# Designing a nanobody against MoaE

The target is molybdenum cofactor biosynthesis protein MoaE from Enterococcus.

Target sequence: MANIRLQKEPIDIATESDRLRSPFVGGIVTFSGTVREWTGDQQTAAIDYTAYEGMAQKEMQRLVEEIQTKQLSITLIHRIGRLQPMETAVFIGVAAPHRQAAFVACEYIIDRLKERVPIWKKEIAPNLAQEDI

Starting nanobody, numbered sequentially along the chain: QVQLQESGGGLVQAGGSLRLSCAASGSNISRRFIGWYRQAPGKEREQVAGIFKDVLTDYADSVKGRFTISRDNDTVYLQMNSLKPEDTAVYYCAARGPSPDYGGPVEYYWGQGTQVTVSS

Predicted structure:
């Protein structure tokens, strides 16, 4: 079972995590990719995420299918649009009978997502001129 | 490109055991799900077992508890115990994804198959 989408709205992590529970699940591994405000001395005011949405959706489905088994429940949600610092840009949840399979699948999904899926980010710097006003 | 070569098939009495081997090579093989499939005459090919790395395993209900899939680097094994005549089939090893091509279905790369015959 897989739940895979692009989404403009903030991700309801509590609800998505609860959906992964079942009588056959003994381990749930989640990954949240969040927007950092500070990278060294560089400040990020926002990040704009854009995608070739049809292709991004298909590729997200494809990379999940590459490791999907009957024993895994997988959620993969990536946001599009403008995100503020501390917001979650990507949520991955993997539920399995045992934790090791959940870790392995979660790592596969995030690594392949970053390598293959046509989602772009543009970091938006603070407007220092507007701070003077 | 991915290449797969099965071995270990043969004739065995019911209740006996066989161990199949799949030597896999090619691009990104360590990060591919590799499965064992079987096809009996007149039937569709079905997945029997699968493994990703050495921990993520999957089994058909018909072989659960009798078959064990395992992996040592690029070699995947299928230990088949308590064999029954209905396990008679050609057994294939296959690797699925990843593929660098966008937008397509998940690709499968097949071996040549190895015959397993279980006699009464």
């Amino acid at each position: 079972m897989a739940n895979i989408r692009l989404q403009k709205e903030p991700i309801d992590i509590a609800t998505e995590s609860d959906r992964l529970r079942s009588p056959f699940v003994g381990g749930i591994v989640t990954f949240s990719g969040t927007v950092r405000e500070w990278t060294g001395d560089q400040q990020t005011a926002a990040i704009d995420y854009t995608a070739y949405e049809g292709m991004a959706q298909k590729e997200m489905q494809r990379l999940v299918e590459e490791i999907q088994t009957k024993q895994l429940s997988i959620t993969l949600i990536h946001r599009i649009g403008r995100l503020q610092p501390m917001e979650t840009a990507v949520f991955i949840g993997v539920a399995a009978p045992h934790r090791q399979a959940a870790f392995v699948a979660c790592e596969y999904i995030i690594d392949r997502l970053k390598e293959r899926v046509p989602i772009w980010k543009k970091e938006i710097a603070p407007n220092l001129a507007q701070e003077d006003i | 490109q991915v290449q797969l070569q099965e071995s270990g098939g043969g004739l065995v009495q019911a209740g006996g055991s066989l161990r199949l081997s799949c030597a896999a090579s090619g691009s990104n093989i360590s990060r591919r799900f590799i499965g064992w499939y079987r096809q009996a005459p007149g039937k569709e090919r079905e997945q029997v077992a699968g493994i990703f790395k050495d921990v993520l395993t999957d089994y058909a209900d018909s072989v659960k508890g009798r078959f064990t899939i395992s992996r040592d680097n690029d070699t995947v094994y299928l230990q088949m115990n308590s064999l029954k005549p209905e396990d008679t089939a050609v057994y294939y090893c296959a690797a699925r994804g990843p593929s660098p091509d966008y937008g397509g279905p998940v690709e499968y790369y097949w071996g040549q198959g190895t015959q397993v015959t279980v006699s009464s």

Every structure and outcome here comes from comparing computed models of the complex, and none is measured.

## The CDR2 and CDR3 contacts

What happens when the binder changes valine 55 to aspartate, aspartate 101 to lysine and glycine 104 to lysine? In the starting design, the first incumbent, Val55 in CDR2 rests against target Gln100 and Val104. Asp101 and Gly104 in CDR3 hydrogen-bond through their backbones to target Arg62.

Result: Predicted affinity falls sharply, and the model cannot place the variant reliably. A charge against a nonpolar valine and lysines beside an arginine are both plausible liabilities, but their effects cannot be separated.

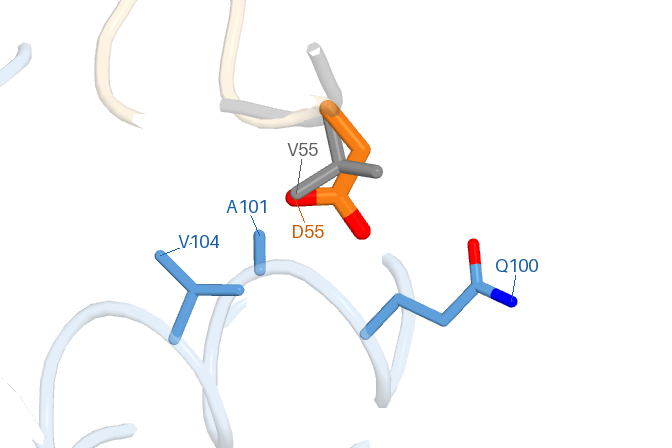
Valine 55 to aspartate near target Gln100, Ala101 and Val104, with the old side chain in gray, the new one in orange and target residues in blue. Throughout, dashed lines are the polar contacts of just the one model drawn; the text follows the consensus of the predictions, so the two can differ.

How does the binder fare with phenylalanine 52 to leucine? This CDR2 ring lies against target Ile67, Val104 and Tyr108.

Result: The substitution is predicted to be very damaging, leaving no dependable binding geometry. Leucine is also hydrophobic, so this patch probably needs the size or flat shape of the ring.

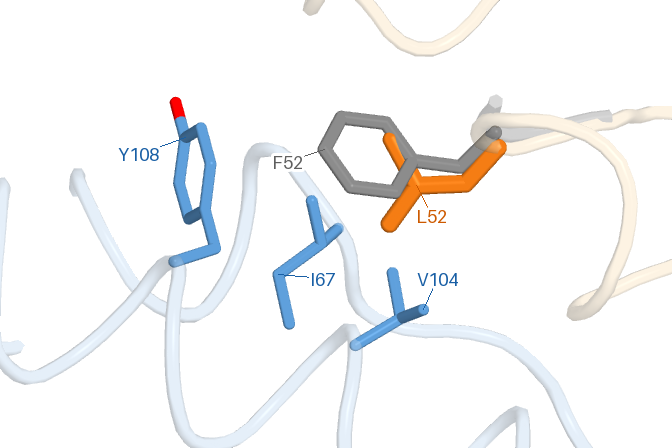
Phenylalanine 52 to leucine, with target Ile67, Val104 and Tyr108.

What follows from arginine 96 to proline together with aspartate 101 to tyrosine? In CDR3, Arg96 hydrogen-bonds to the backbone of target Gln68, while the backbone of Asp101 bonds to target Arg62.

Result: Predicted binding is greatly reduced, and no convincing complex forms. Proline cannot donate arginine's hydrogen bond and may distort the loop, although the tyrosine could contribute too.

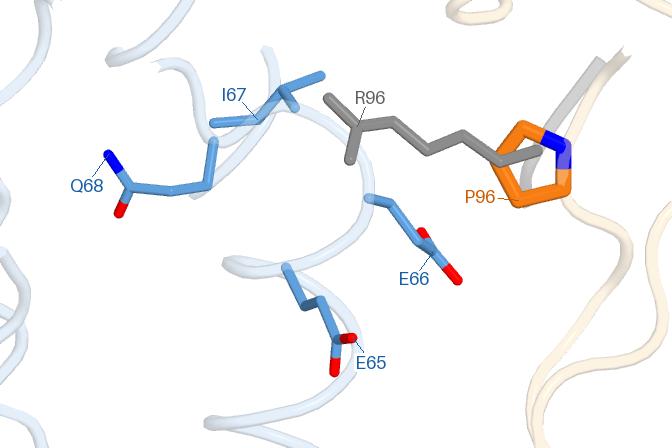
Arginine 96 to proline, beside target Glu65 through Gln68.

## CDR1 and the neighboring loops

What is the effect of arginine 31 to glycine with aspartate 58 to asparagine? Arg31 in CDR1 sits near target Arg112, which is also positive, and Asp58 in CDR2 touches target Thr69.

Result: The pair is predicted to be harmful, and the variant's placement is uncertain. Removing a like charge would be expected to help, so the contacts do not explain this outcome.

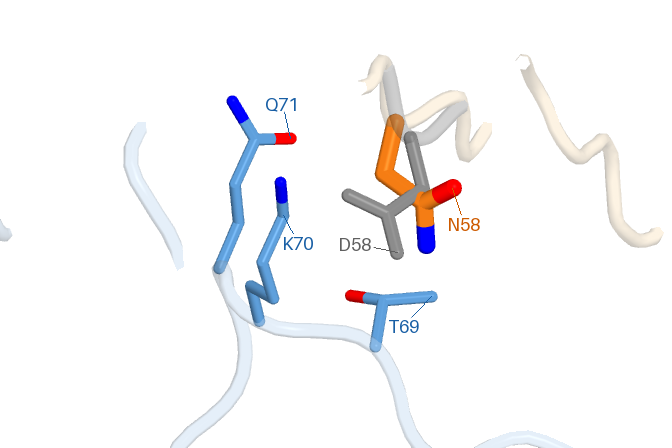
Aspartate 58 to asparagine, with target Thr69, Lys70 and Gln71.

What does glycine 97 to glutamine do? This CDR3 glycine only grazes target Glu66.

Result: Predicted affinity falls, and the model settles on no reliable arrangement. The glycine's faint contact offers no clear reason why.

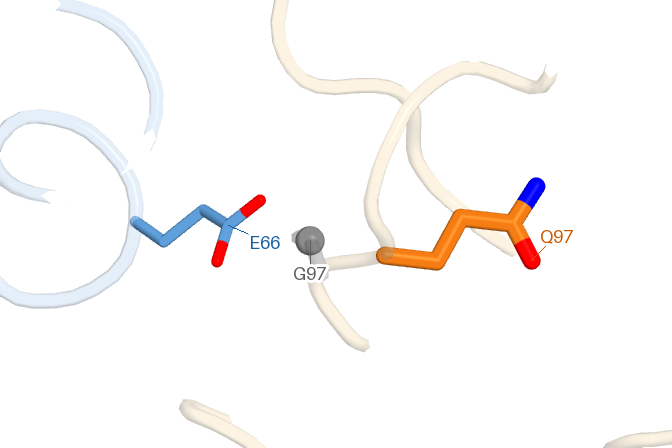
Glycine 97 to glutamine, near target Glu66.

How does the binder respond to arginine 31 to aspartate? The arginine being replaced is the one close to target Arg112.

Result: Predicted binding is improved, and this variant becomes the incumbent. Asp31 merely brushes target Tyr108. Elsewhere, binder Arg96 now packs against target Glu66 and the backbone of Gly103 bonds to target Arg62, while binder Tyr102 loses its packing on target Met55 and Glu59.

A negative charge probably suits the surroundings of Arg112 better than a positive one, although no salt bridge appears. Relief of repulsion may not be the whole reason, since the variant carrying glycine here, alongside Asn58, does not benefit.

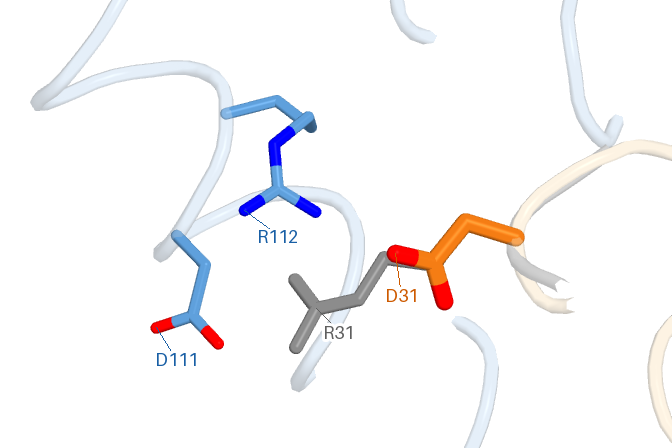
Arginine 31 to aspartate, with target Asp111 and Arg112.

What comes of combining aspartate 58 to glycine, glycine 97 to tyrosine and glycine 103 to glutamate? In the incumbent, Asp58 lies against target Thr69 and Lys70 and hydrogen-bonds to the lysine's backbone. Gly97 skims target Glu66, and Gly103 has its backbone bond to target Arg62.

Result: Predicted affinity rises substantially, and all three substitutions are carried forward. Glu103 keeps the bond to Arg62 and adds packing against target Met55. Gly58 only lightly touches target Thr69 and Gln71, and Tyr97 makes no consistent contact. Binder Phe33 now also reaches target Ile67, Leu56 reaches target Ala105, and the backbone of Tyr59 bonds to target Gln71.

Glutamate may suit the positive surroundings of Arg62, and glycine may let CDR2 settle closer, but no single substitution can take the credit. The presence of Tyr97 suggests that bulk alone was not the trouble with glutamine there.

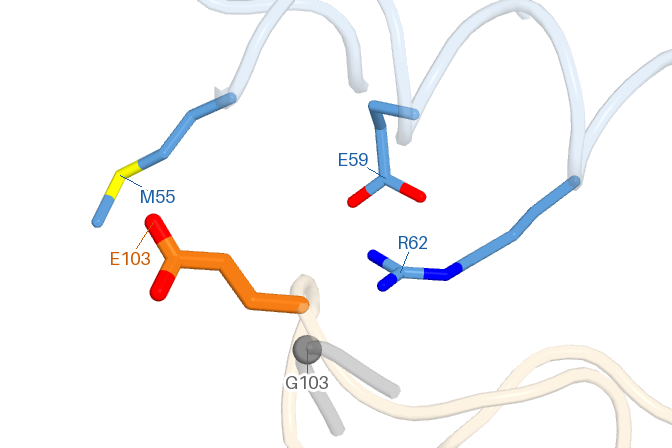
Glycine 103 to glutamate, with target Met55, Glu59 and Arg62.

## Side chains facing the target's helices

What happens with phenylalanine 33 to tyrosine, phenylalanine 52 to threonine and glycine 58 to asparagine? Phe33 in CDR1 covers target Ile67 and Thr69, Phe52 covers target Ile67, Val104 and Tyr108, and Gly58 grazes target Thr69 and Gln71.

Result: This combination is predicted to be highly damaging, with no trustworthy docked structure. Loss of the Phe52 ring is a likely cause, given the leucine variant, though the other substitutions may add to it.

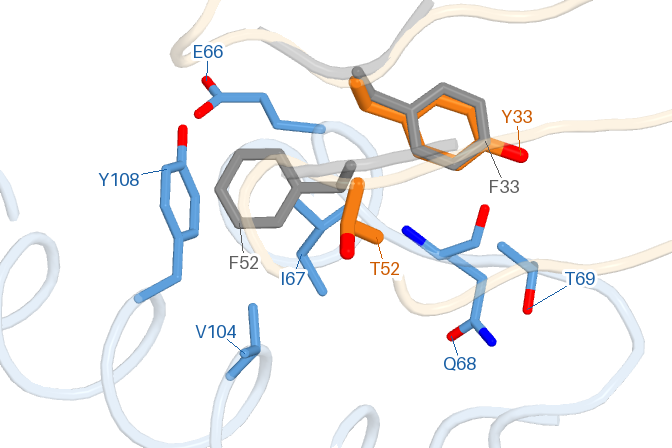
Phenylalanine 33 to tyrosine and phenylalanine 52 to threonine, with target Ile67, Thr69, Val104 and Tyr108.

How do leucine 56 to phenylalanine and valine 106 to glutamine affect the complex? Leu56 in CDR2 nestles against target Leu72, Ala101 and Ala105. Val106 in CDR3 lies on target Arg62, Glu65 and Glu66.

Result: Predicted affinity drops steeply, and the binder finds no well-defined position. The ring may crowd the alanines, or glutamine may fit less well than compact valine against the nonpolar stems of the charged side chains.

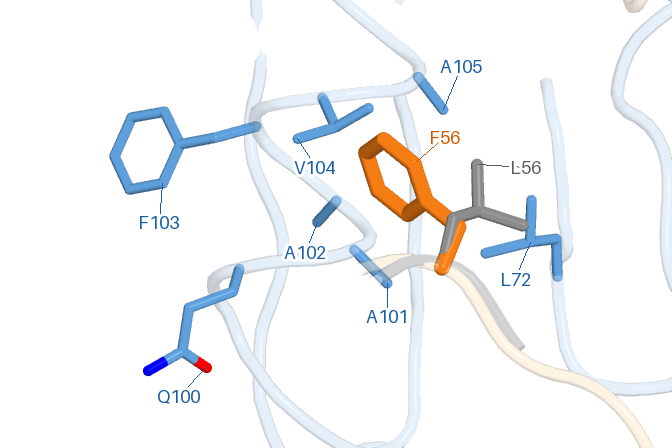
Leucine 56 to phenylalanine, with target Leu72, Ala101 and Ala105.

What is the outcome of tyrosine 102 to leucine? In the incumbent, this CDR3 tyrosine has only a glancing contact with target Glu59.

Result: The substitution is predicted to be harmful. Leu102 brushes target Glu59, Arg62 and Arg116 without packing firmly. Tyrosine may suit these charged neighbors better, but such faint contacts leave the reason uncertain.

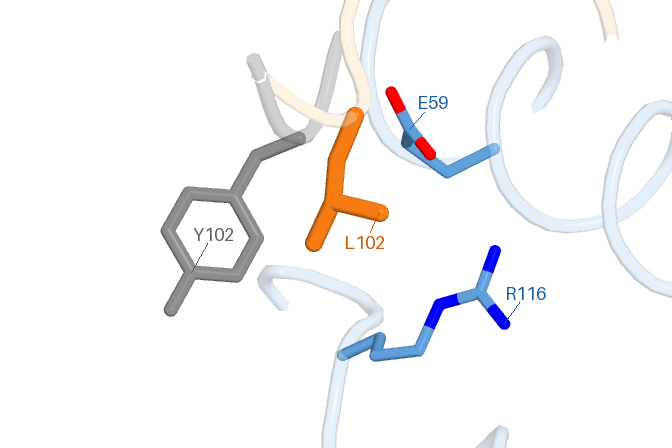
Tyrosine 102 to leucine, with target Glu59 and Arg116.

What follows when the binder takes phenylalanine 33 to tyrosine, arginine 96 to glycine and tyrosine 108 to arginine? Phe33 rests on target Ile67 and Thr69. Arg96 bonds to the backbones of target Glu65 and Gln68 and packs against Glu66, while the binder's Tyr108, in CDR3, hydrogen-bonds to target Glu65.

Result: Predicted binding is severely reduced, and no credible complex emerges. Glycine cannot replace the arginine's side-chain bonds, which may explain much of the loss. The other substitutions cannot be judged separately.

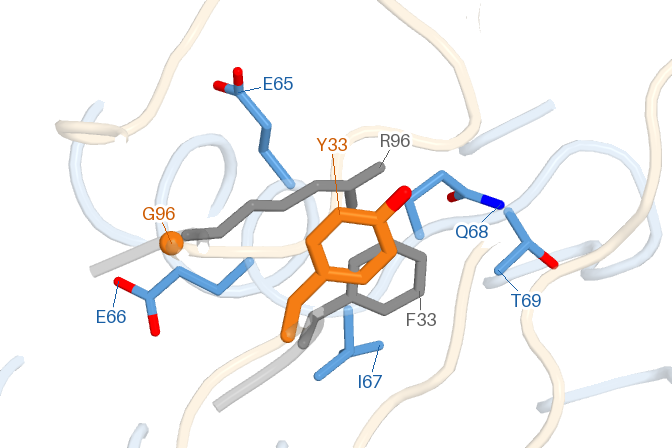
Phenylalanine 33 to tyrosine and arginine 96 to glycine, beside target Glu65 through Thr69.

How does the binder fare with valine 55 to asparagine and glycine 104 to tryptophan? Val55 touches target Gln100 and Val104, and the backbone of binder Gly104 bonds to target Arg62.

Result: The pair is predicted to be very harmful, and the model cannot dock it with confidence. As in the first variant, position 55 turns polar while position 104 gains a large side chain. Poorer nonpolar packing, crowding near Arg62 or both could be responsible.

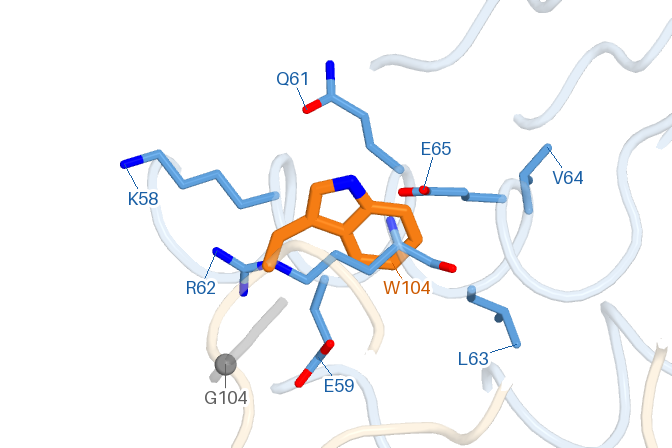
Glycine 104 to tryptophan, with target Lys58, Arg62 and Glu65.

## CDR2 and the base of CDR3

What do leucine 56 to valine and tyrosine 59 to glutamate do together? Leu56 packs against target Leu72, Ala101 and Ala105, and Tyr59, also in CDR2, bonds through its backbone to target Gln71.

Result: The pair is predicted to be advantageous, and the variant becomes the incumbent. Val56 only skims Ala101, while Glu59 preserves the backbone bond. Binder Arg32 gains a salt bridge with target Glu66 and a hydrogen bond to target Tyr108, and the backbone of Thr57 bonds to target Thr69. Binder Asp61 loses a salt bridge with target Lys70.

The new bonds arise away from the substituted positions, suggesting a small shift in how the binder sits. Either substitution could cause it.

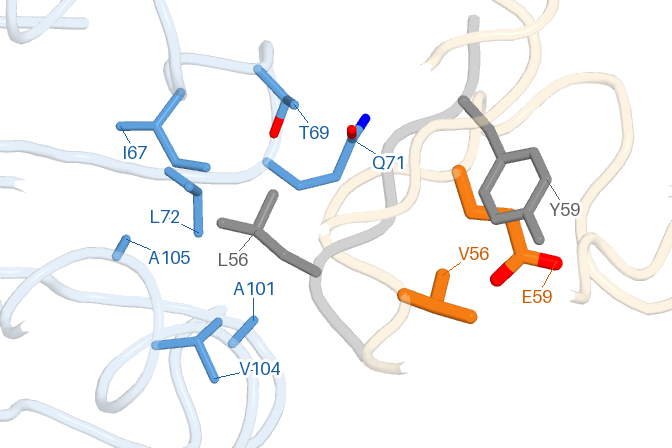
Leucine 56 to valine and tyrosine 59 to glutamate, with target Thr69, Gln71, Leu72 and Ala101.

What comes of valine 56 to proline, arginine 96 to serine and proline 98 to alanine? Val56 grazes target Ala101. Arg96 bonds to the backbones of target Glu65 and Gln68, and both it and Pro98 in CDR3 lean on target Glu66.

Result: Predicted affinity falls a long way, with no reliable placement. Moving prolines in or out may reshape the loops, and serine probably cannot reach the arginine's partners.

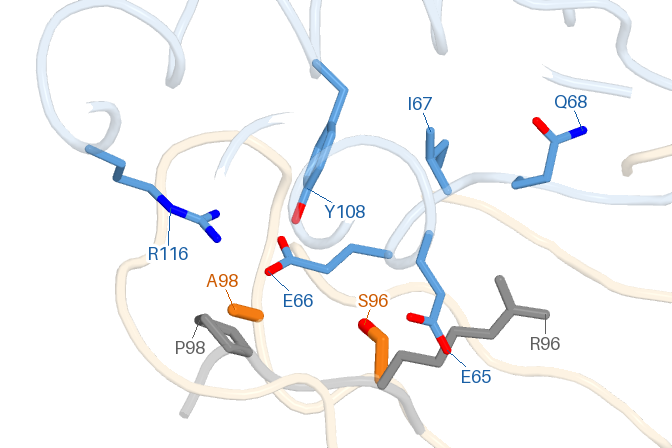
Arginine 96 to serine and proline 98 to alanine, beside target Glu65 through Gln68.

What does arginine 96 to serine do alone? The incumbent's Arg96 still packs on target Glu66 and bonds to the backbones of target Glu65 and Gln68.

Result: By itself, the substitution is predicted to be severely damaging, and the complex is again poorly defined. Arginine's long reach and its hydrogen bonds to backbone oxygens probably anchor CDR3, which also fits the proline and glycine variants.

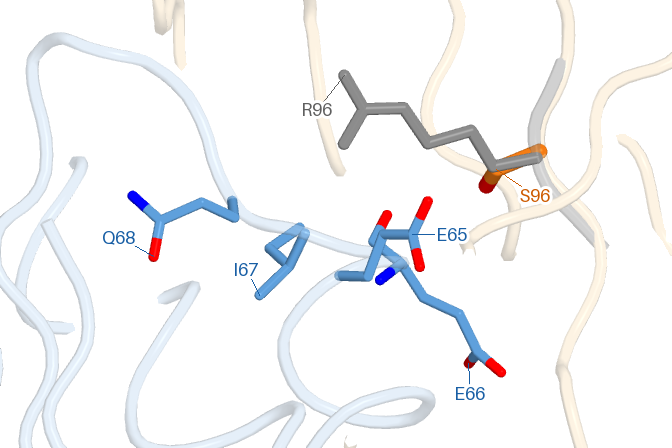
Arginine 96 to serine, beside target Glu65 through Gln68.

## What MoaE wants from a binder

The best design carries Asp31, Val56, Gly58, Glu59, Tyr97 and Glu103. Its interface is modelled with confidence, and its predicted binding is greatly improved over the start.

Final sequence: QVQLQESGGGLVQAGGSLRLSCAASGSNISDRFIGWYRQAPGKEREQVAGIFKDVVTGEADSVKGRFTISRDNDTVYLQMNSLKPEDTAVYYCAARYPSPDYEGPVEYYWGQGTQVTVSS

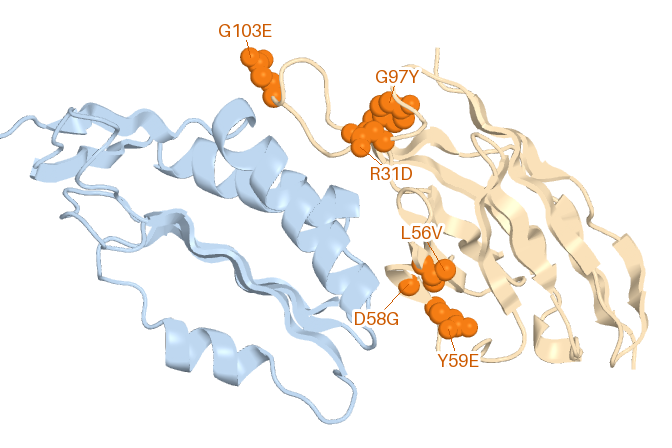
The whole final complex, with the target in pale blue, the binder in pale orange and side chains that differ from the start as orange spheres.

The predictions most clearly favor keeping binder Phe52, an aromatic ring over target Ile67, Val104 and Tyr108, and binder Arg96, a long hydrogen-bond donor reaching the backbones of target Glu65 and Gln68. They also prefer tyrosine to leucine at binder position 102, which packs against target Arg116 in the best design, and aspartate to arginine at position 31, near target Arg112.

Combined substitutions give weaker support for nonpolar Phe33 and Val55 beside the Phe52 patch, a modest aliphatic side chain at position 56, and glycines at 58 and 104. Around target Arg62, the favored arrangement includes binder Glu103 and compact Val106. Target Glu65 and Glu66 are met by binder Arg32, Pro98 and Tyr108, while CDR2 backbone bonds hold target Thr69 and Gln71.

The predictions argue against shrinking Phe52 or Arg96 and against glutamine at binder position 97. More tentatively, they discourage polar side chains at 55 and bulky or positive ones at 104, next to target Arg62.